Substitutions in a minibinder against a Streptosporangium SWIM-type domain protein

An arginine on a target helix stood out at this site, offering a positive charge beside a mostly nonpolar stretch of strand and loop. The target was a SWIM-type domain-containing protein from Streptosporangium, possibly just one domain of it, and the design was an 87-residue helical minibinder.

Target sequence: MKQIAELIGLEADRAAEATLVRGGELERSGAVQLVRFSPSLVTAEVDDGAAYVEFRVVDGVLRWYCTCAEGRSGALCAHCVATAQSVRRRTGGKASPGGSSTAASASTARIAL

Starting binder: HFYGEILAIIRRYRRRGVRSRRDFRRFRRDIRRLIRRNVRWIRRQRSEDLEDFLEWILDYLEDNEDAGRMDDAVFQYMEAWVEELAA

Predicted structure:
Amino acid sequence: MKQIAELIGLEADRAAEATLVRGGELERSGAVQLVRFSPSLVTAEVDDGAAYVEFRVVDGVLRWYCTCAEGRSGALCAHCVATAQSVRRRTGGKASPGGSSTAASASTARIAL
Amino acid sequence: HFYGEILAIIRRYRRRGVRSRRDFRRFRRDIRRLIRRNVRWIRRQRSEDLEDFLEWILDYLEDNEDAGRMDDAVFQYMEAWVEELAA
Repeated sequence: MKQIAELIGLEADRAAEATLVRGGELERSGAVQLVRFSPSLVTAEVDDGAAYVEFRVVDGVLRWYCTCAEGRSGALCAHCVATAQSVRRRTGGKASPGGSSTAASASTARIAL
Repeated sequence: HFYGEILAIIRRYRRRGVRSRRDFRRFRRDIRRLIRRNVRWIRRQRSEDLEDFLEWILDYLEDNEDAGRMDDAVFQYMEAWVEELAA
């Protein structure tokens, strides 16, 4: 199962530049409060509850939703980006967070040590 | 059973706190020792999901030992992951 932190990072990186800037500002200002935080489901309140964000992994596919007008239309809005960045930061976001280095899928050999 | 044992390790470190490089290394060591004791069982599961988790937790503990301490939210994430694997 690909964990949500991997999928969130990939999808957030595809957001429009203006959305990335706004989302980054929200995250840095502390506006994101994680409510559920698991490898298959993340929910958050953003901007003192002005928006509610949900990320869910279903059959290896990331789905997102936000209660704001942009998010209700299906867009990956600034609230979603902010939440994704909070998840990335918490799961060790400097190098391949949640993902083993993408160069190394040497899973069983490394685990067995 | 493996899932119960790994949860016990995670919960033990959550109670003590992980607040130093030494704590990260001890946590990682305890996880590695459990994996070594259970290598045959782990291989028999043929579970990519289990292997992804074990790889992630070892990498996380190594990559973040310089952070100074471990966020309680990350412990919750680890426990939730094990619960999903065991389901």

All structures and changes in binding here came from computation, not measurement. In the starting model, binder helix 4 lay across target F37 to S40 and reached that arginine, R90, while helix 3 touched target T91. Each round applied script-chosen substitutions to the parent, meaning the best design so far.

1. D59→N changed a helix 3 residue with no steady target contact, and V74→E replaced a helix 4 valine resting against target R90. The pair was predicted to outperform the starting design and became the parent. E74 kept the packing and added a salt bridge to R90, while N59 stayed out of contact. Charge pairing was the likely reason, though this round could not separate the two substitutions.

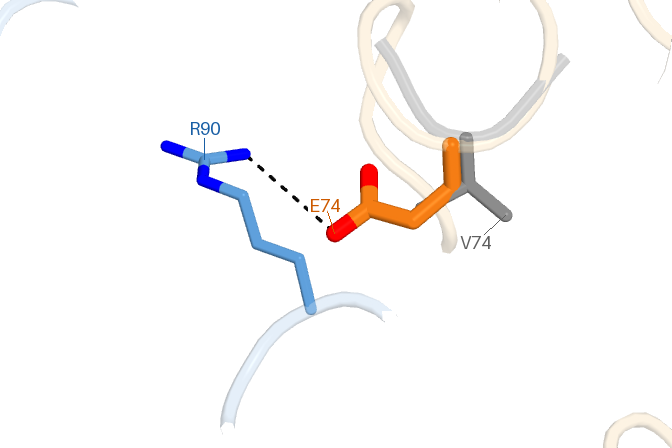
V74→E beside target R90, with the old side chain gray, the new one orange and target residues blue. Only one of the repeated predictions is pictured each time, with dashes for its possible hydrogen bonds; the text counts only contacts that most of the models share.

2. N64→H altered a helix 3 asparagine that grazed target G92 and G93. It was predicted to be detrimental to binding, and the parent stayed. The histidine formed a hydrogen bond to the G92 backbone, so the contacts did not explain the loss. Perhaps fitting a ring against this loop cost more than the bond returned.

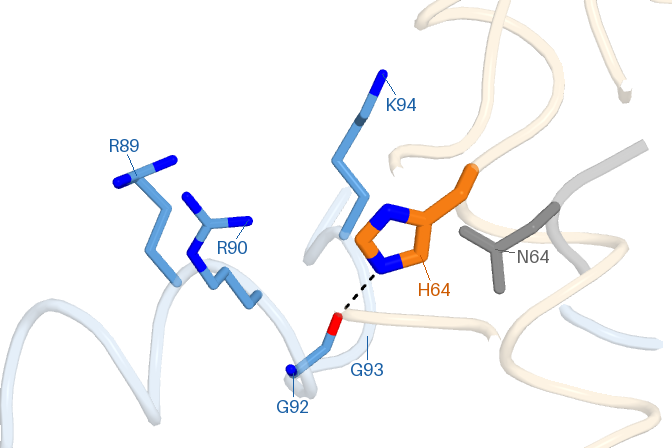
N64→H with target R89, R90, G92, G93 and K94.

3. R43→W, at a helix 2 position with no stable contact, came with N64→H, again replacing the asparagine near target G92 and G93. Modelled affinity decreased relative to the parent. W43 found no partner, H64 packed against G92 and bonded to its backbone, and binder D66 gained a salt bridge to target K94. Both histidine variants had now added contacts without improving the prediction.

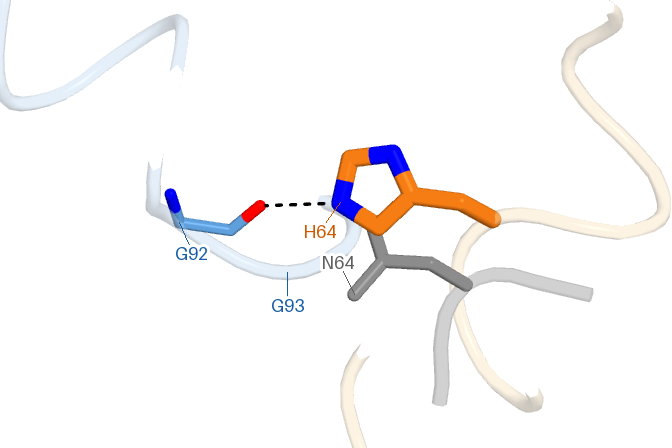
N64→H next to target G92 and G93.

4. Y60→W enlarged a helix 3 aromatic that lay against target T91. The computed verdict was improved binding, and the substitution was carried forward. W60 kept the T91 contact and hydrogen-bonded to the backbone of target R90, while binder D63 settled against target G93. The indole probably suited this spot by offering a broad packing face and an NH donor within reach of a backbone carbonyl.

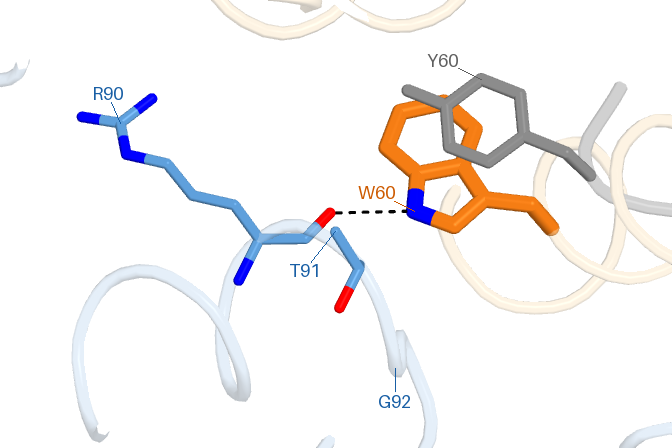
Y60→W with target R90, T91 and G92.

5. A73→I replaced a helix 4 alanine touching target F37 and R90. This variant was predicted to outperform the parent and took its place. Isoleucine held both contacts and also reached target L34, suggesting that it covered nonpolar surface that a methyl group had left open.

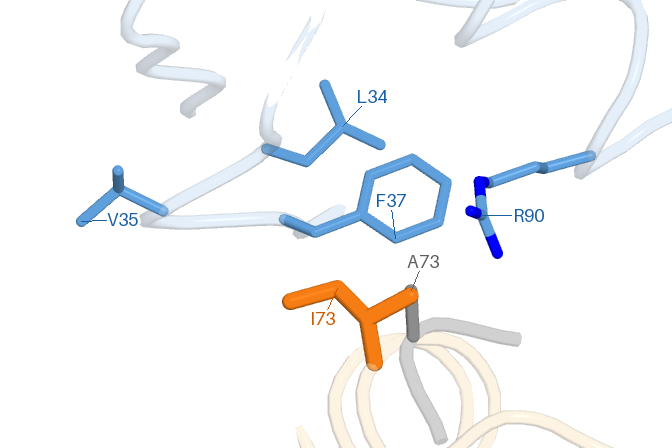
A73→I among target L34, V35, F37 and R90.

6. D71→T, in the loop before helix 4, and E74→M removed the binder acids that paired with target R90. Together they were expected to harm binding relative to the parent. T71 only brushed R90, while M74 packed against it and target F37. Nonpolar contact apparently could not replace the salt bridges, although each substitution's share was unknown.

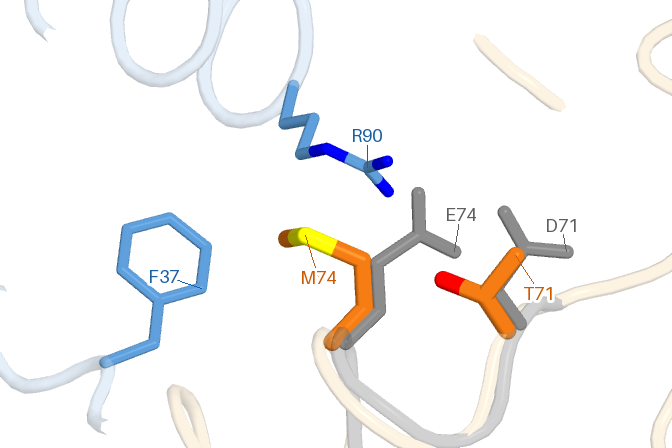
E74→M and D71→T with target F37 and R90.

7. E51→I changed a helix 3 residue with no steady contact in this parent, and W60→F replaced the tryptophan that met target T91 and the R90 backbone. Predicted affinity fell far below the parent's. I51 touched target L113, and F60 still met T91 but had no donor for the hydrogen bond. Binder D63 also lost target G93, and binder I73 lost target L34. Losing the indole plausibly loosened this region, but I51 may have contributed.

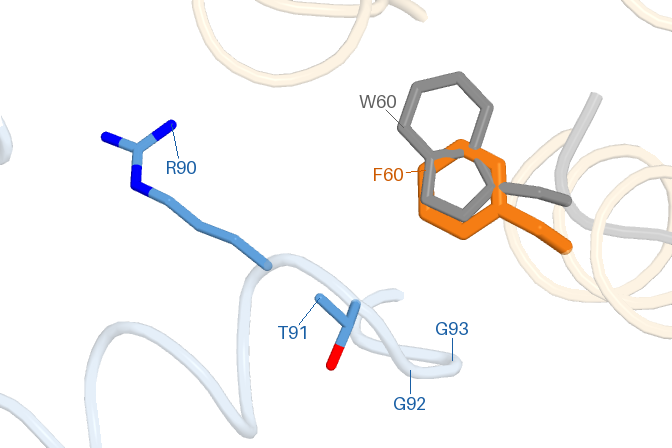
W60→F with target R90, T91, G92 and G93.

8. R28→L altered a helix 2 residue without a lasting contact, and E74→V removed a salt bridge partner of target R90. The modelled verdict was greatly reduced binding. Neither new side chain held on to the target, and a new salt bridge between binder E62 and target R110 did not rescue the variant. The missing charge at position 74 was the likelier cause.

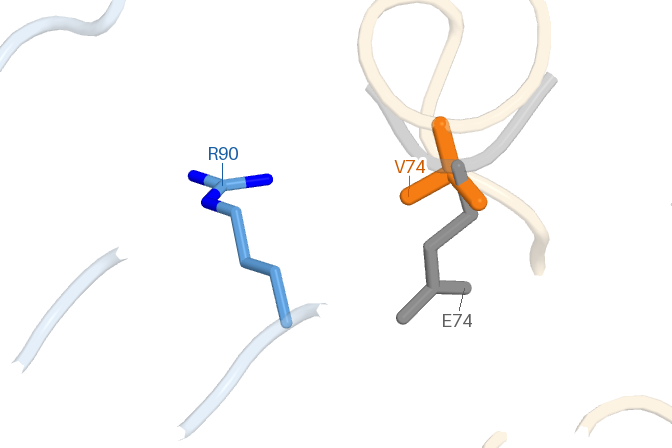
E74→V beside target R90.

9. D63→P replaced a helix 3 aspartate lying against target G93 and K94. It was predicted to underperform the parent by a wide margin. Proline kept neither contact, although binder E51 picked up target I111 and binder W60 picked up G93. Proline lacks the backbone NH that a helix uses for hydrogen bonding, so local distortion may have added to the loss.

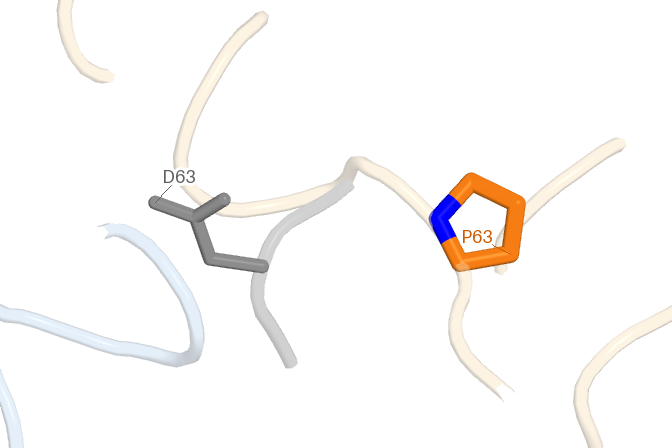
D63→P, with the old binder laid onto the new pose and no target residue near enough to draw.

10. D52→W and D63→W put tryptophans on helix 3, where D52 had no steady partner and D63 touched target G93 and K94. The pair was predicted to be strongly detrimental. W52 reached target A106, and W63 lay against G92 and G93 but not K94. A small acid may have suited the lysine's surroundings better, in line with round 9, though W52 was never tested alone.

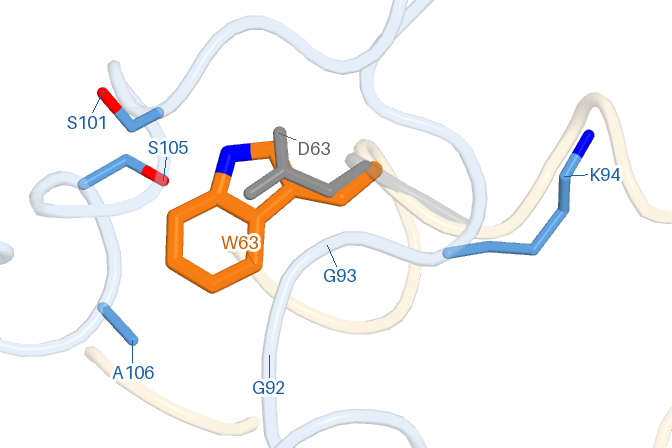
D63→W with target G92, G93, K94, S101, S105 and A106.

11. Q76→I and Y77→M changed neighbors on helix 4. Q76 had hydrogen-bonded to the backbone of target F37, and Y77 had covered target F37, S38, P39 and T91. Computed affinity dropped sharply from the parent's. The variant could not be placed reliably on the target, so its contacts were unknown. Losing a polar anchor and a central ring together may have undermined the interface.

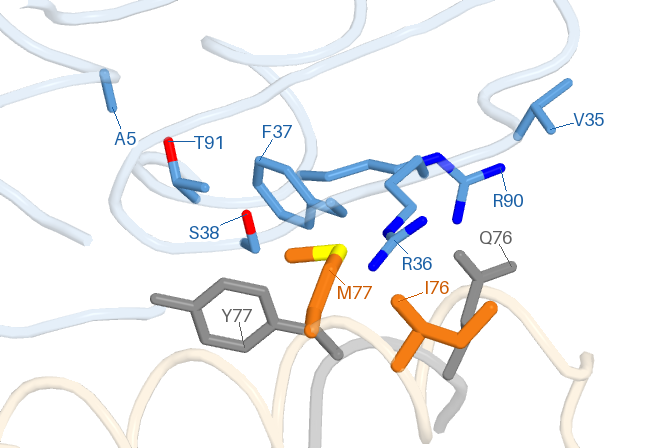
Y77→M and Q76→I with target residues including F37, S38, R90 and T91.

12. E74→V, this time alone, restored the starting valine in place of the glutamate paired with target R90. The predicted verdict was much weaker binding than the parent's. Valine made only glancing contact with the arginine. This isolated the value of E74 and supported the salt bridge as the explanation for rounds 1 and 8.

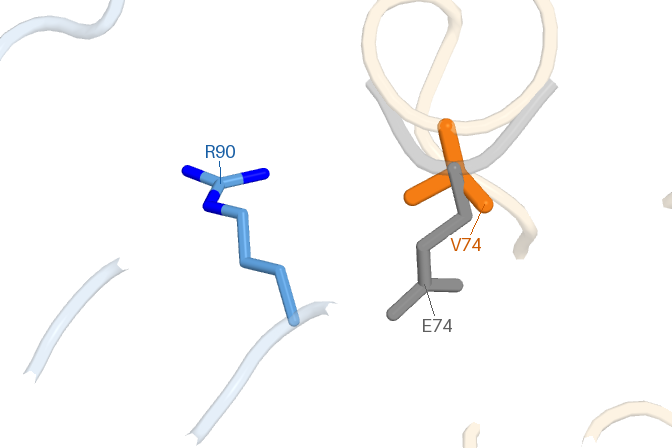
E74→V and target R90.

13. R32→Y changed a helix 2 residue with no stable contact, and I73→M replaced the isoleucine touching target L34, F37 and R90. The set fell far short of the parent in predicted binding. Y32 stayed unengaged, while M73 kept L34 and F37 but lost R90. Flexible methionine may have fitted less snugly than branched isoleucine, though an effect of Y32 could not be excluded.

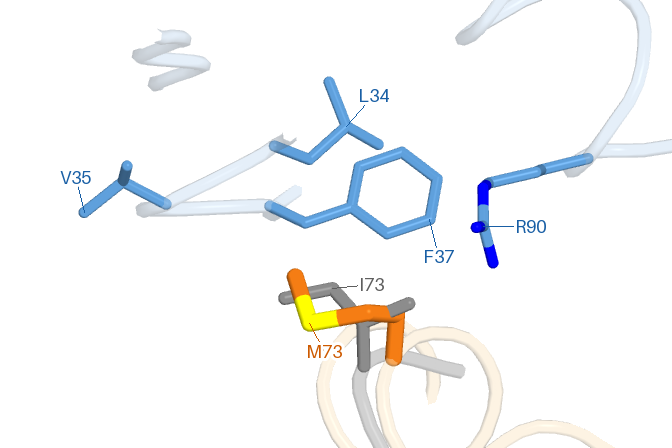
I73→M among target L34, V35, F37 and R90.

14. E84→I replaced a glutamate late in helix 4 that rested on target P39 and hydrogen-bonded to target S40. It was expected to be highly detrimental to binding. Isoleucine kept P39 and reached target M1, but its side chain could not bond to the serine. That polar contact probably mattered more than the added packing.

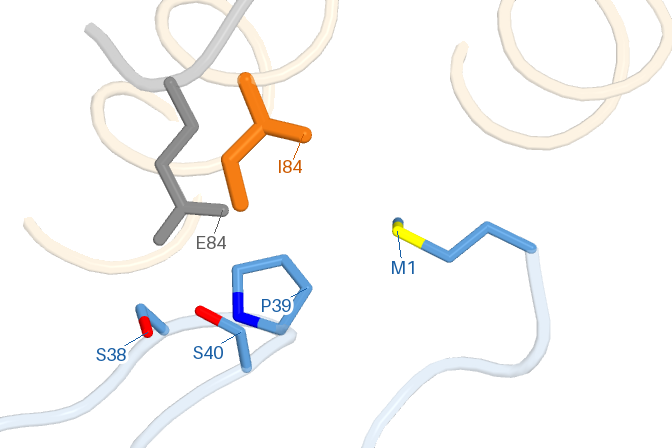
E84→I with target M1, S38, P39 and S40.

15. E55→D shortened a helix 3 acid that skimmed target A106 and S107, and N59→F changed a nearby residue with no steady contact. Modelled affinity decreased steeply relative to the parent. D55 packed against S107, F59 found no partner, and binder D63 lost target G93. An exposed phenyl ring or a shift in helix 3 could have been responsible, but the contacts did not settle it.

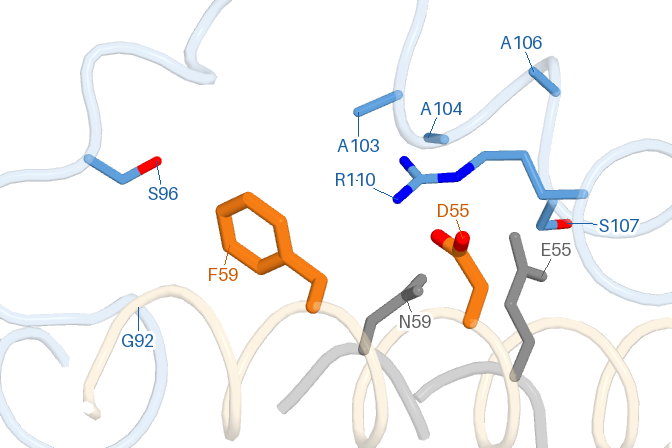
E55→D and N59→F with target residues including G92, A106, S107 and R110.

16. W81→M replaced the helix 4 tryptophan lying against target Q3 and P39. The computed verdict was a large reduction in binding. M81 kept P39 but traded Q3 for target M1. Binder L85 also gained M1, while binder D49 lost its packing and hydrogen bond there. The broad ring may have held the target's N-terminus in an arrangement that methionine could not support.

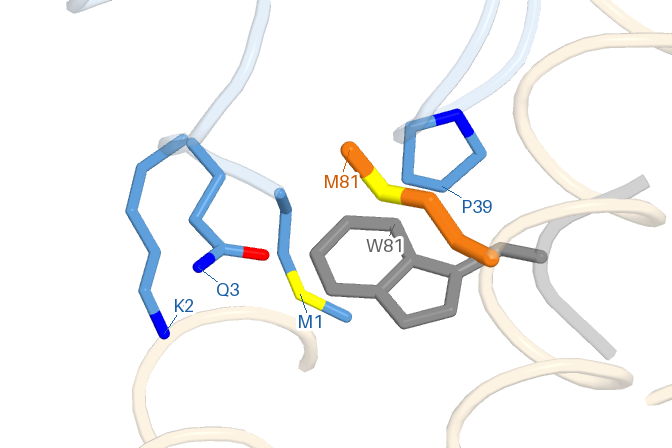
W81→M with target M1, K2, Q3 and P39.

17. I73→L reshaped the side chain touching target L34, F37 and R90, and Q76→V removed the glutamine bonded to the F37 backbone. The pair was predicted to underperform the parent. L73 lost R90, as methionine had, and V76 only grazed F37. Either loss could have accounted for the result.

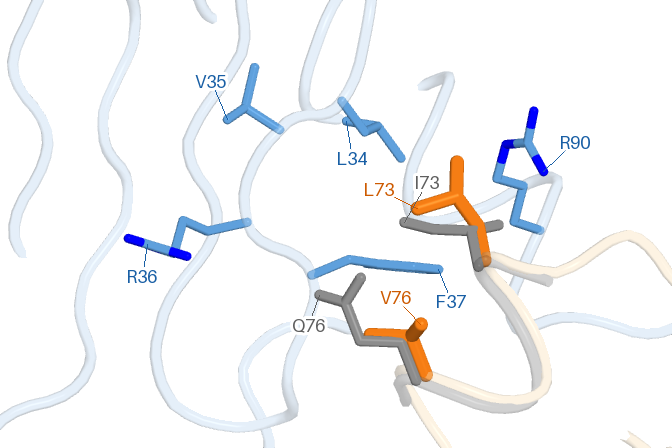
I73→L and Q76→V with target L34, V35, R36, F37 and R90.

18. R36→F changed a binder helix 2 arginine that brushed target L113, and E55→Y replaced the acid lightly touching target A106 and S107. Together they were predicted to be very damaging to binding. F36 still only brushed L113, and Y55 had no steady contact. Such small changes did not explain the drop, though exchanging surface charges for unburied rings may have been unfavorable.

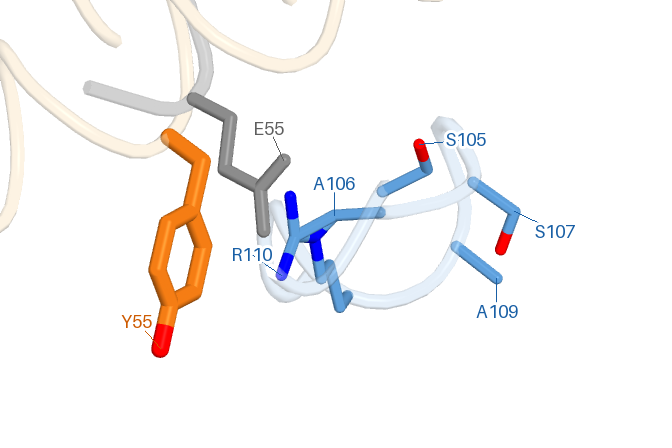
E55→Y with target S105, A106, S107, A109 and R110.

19. E51→V changed a helix 3 acid without a lasting partner, and E84→Q neutralized the glutamate that met target P39 and S40. Expected affinity was far lower than the parent's. V51 grazed target R110, and Q84 made only faint contact with target M1, Q3, P39 and S40. As in round 14, the S40 hydrogen bond disappeared, suggesting a preference for the carboxylate, although V51 could have shared the blame.

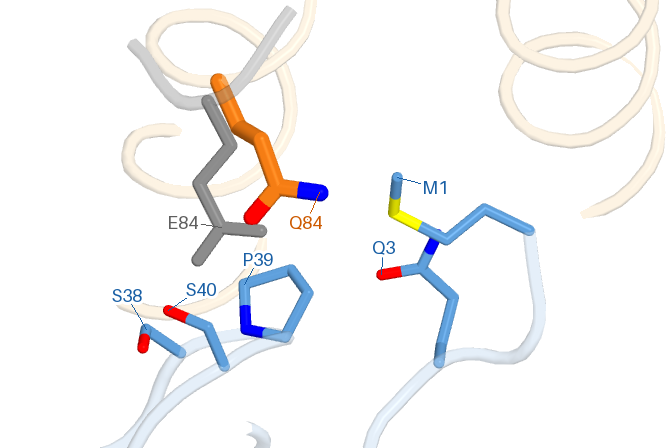
E84→Q with target M1, Q3, S38, P39 and S40.

The best design overall came from round 5 and carried D59→N, Y60→W, A73→I and V74→E. It had a confidently modelled interface and was predicted to bind far better than the start, though N59 had shown no benefit of its own.

Final binder: HFYGEILAIIRRYRRRGVRSRRDFRRFRRDIRRLIRRNVRWIRRQRSEDLEDFLEWILNWLEDNEDAGRMDDIEFQYMEAWVEELAA

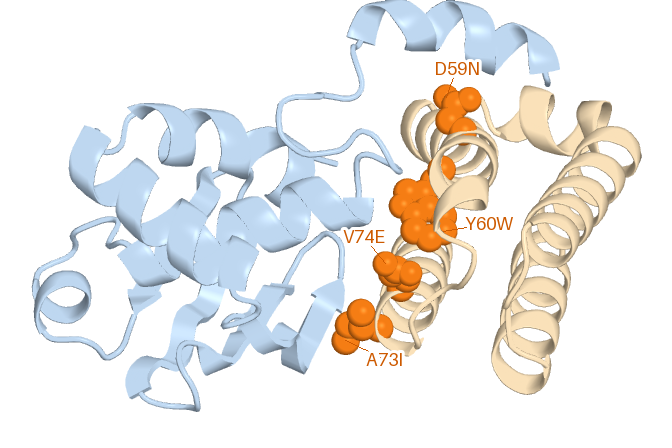
The final complex, with the target pale blue, the binder pale orange and side chains that differ from the start as orange spheres.

The predictions favored a binder that engaged target R90 in several ways. Acids at binder positions 71 and 74 paired with its charge, with the firmer evidence for E74. Tryptophan at 60 bonded to its backbone while covering target T91, and isoleucine at 73 was the only residue tried there that touched target L34, F37 and R90 together.

Further along helix 4, the models favored a large aromatic at 81 against target Q3 and P39, and glutamate at 84 for target S40. Binder Q76 at the target F37 backbone and binder Y77 over the strand also looked worth keeping, although they were changed only in paired substitutions. On helix 3, the preferred residues beside the target's G92 to K94 loop were the small, polar D63 and N64. The predictions went against proline at 63, histidine at 64, variants that traded polar anchors for hydrophobic side chains, and variants that added aromatics at or beyond the rim of the interface.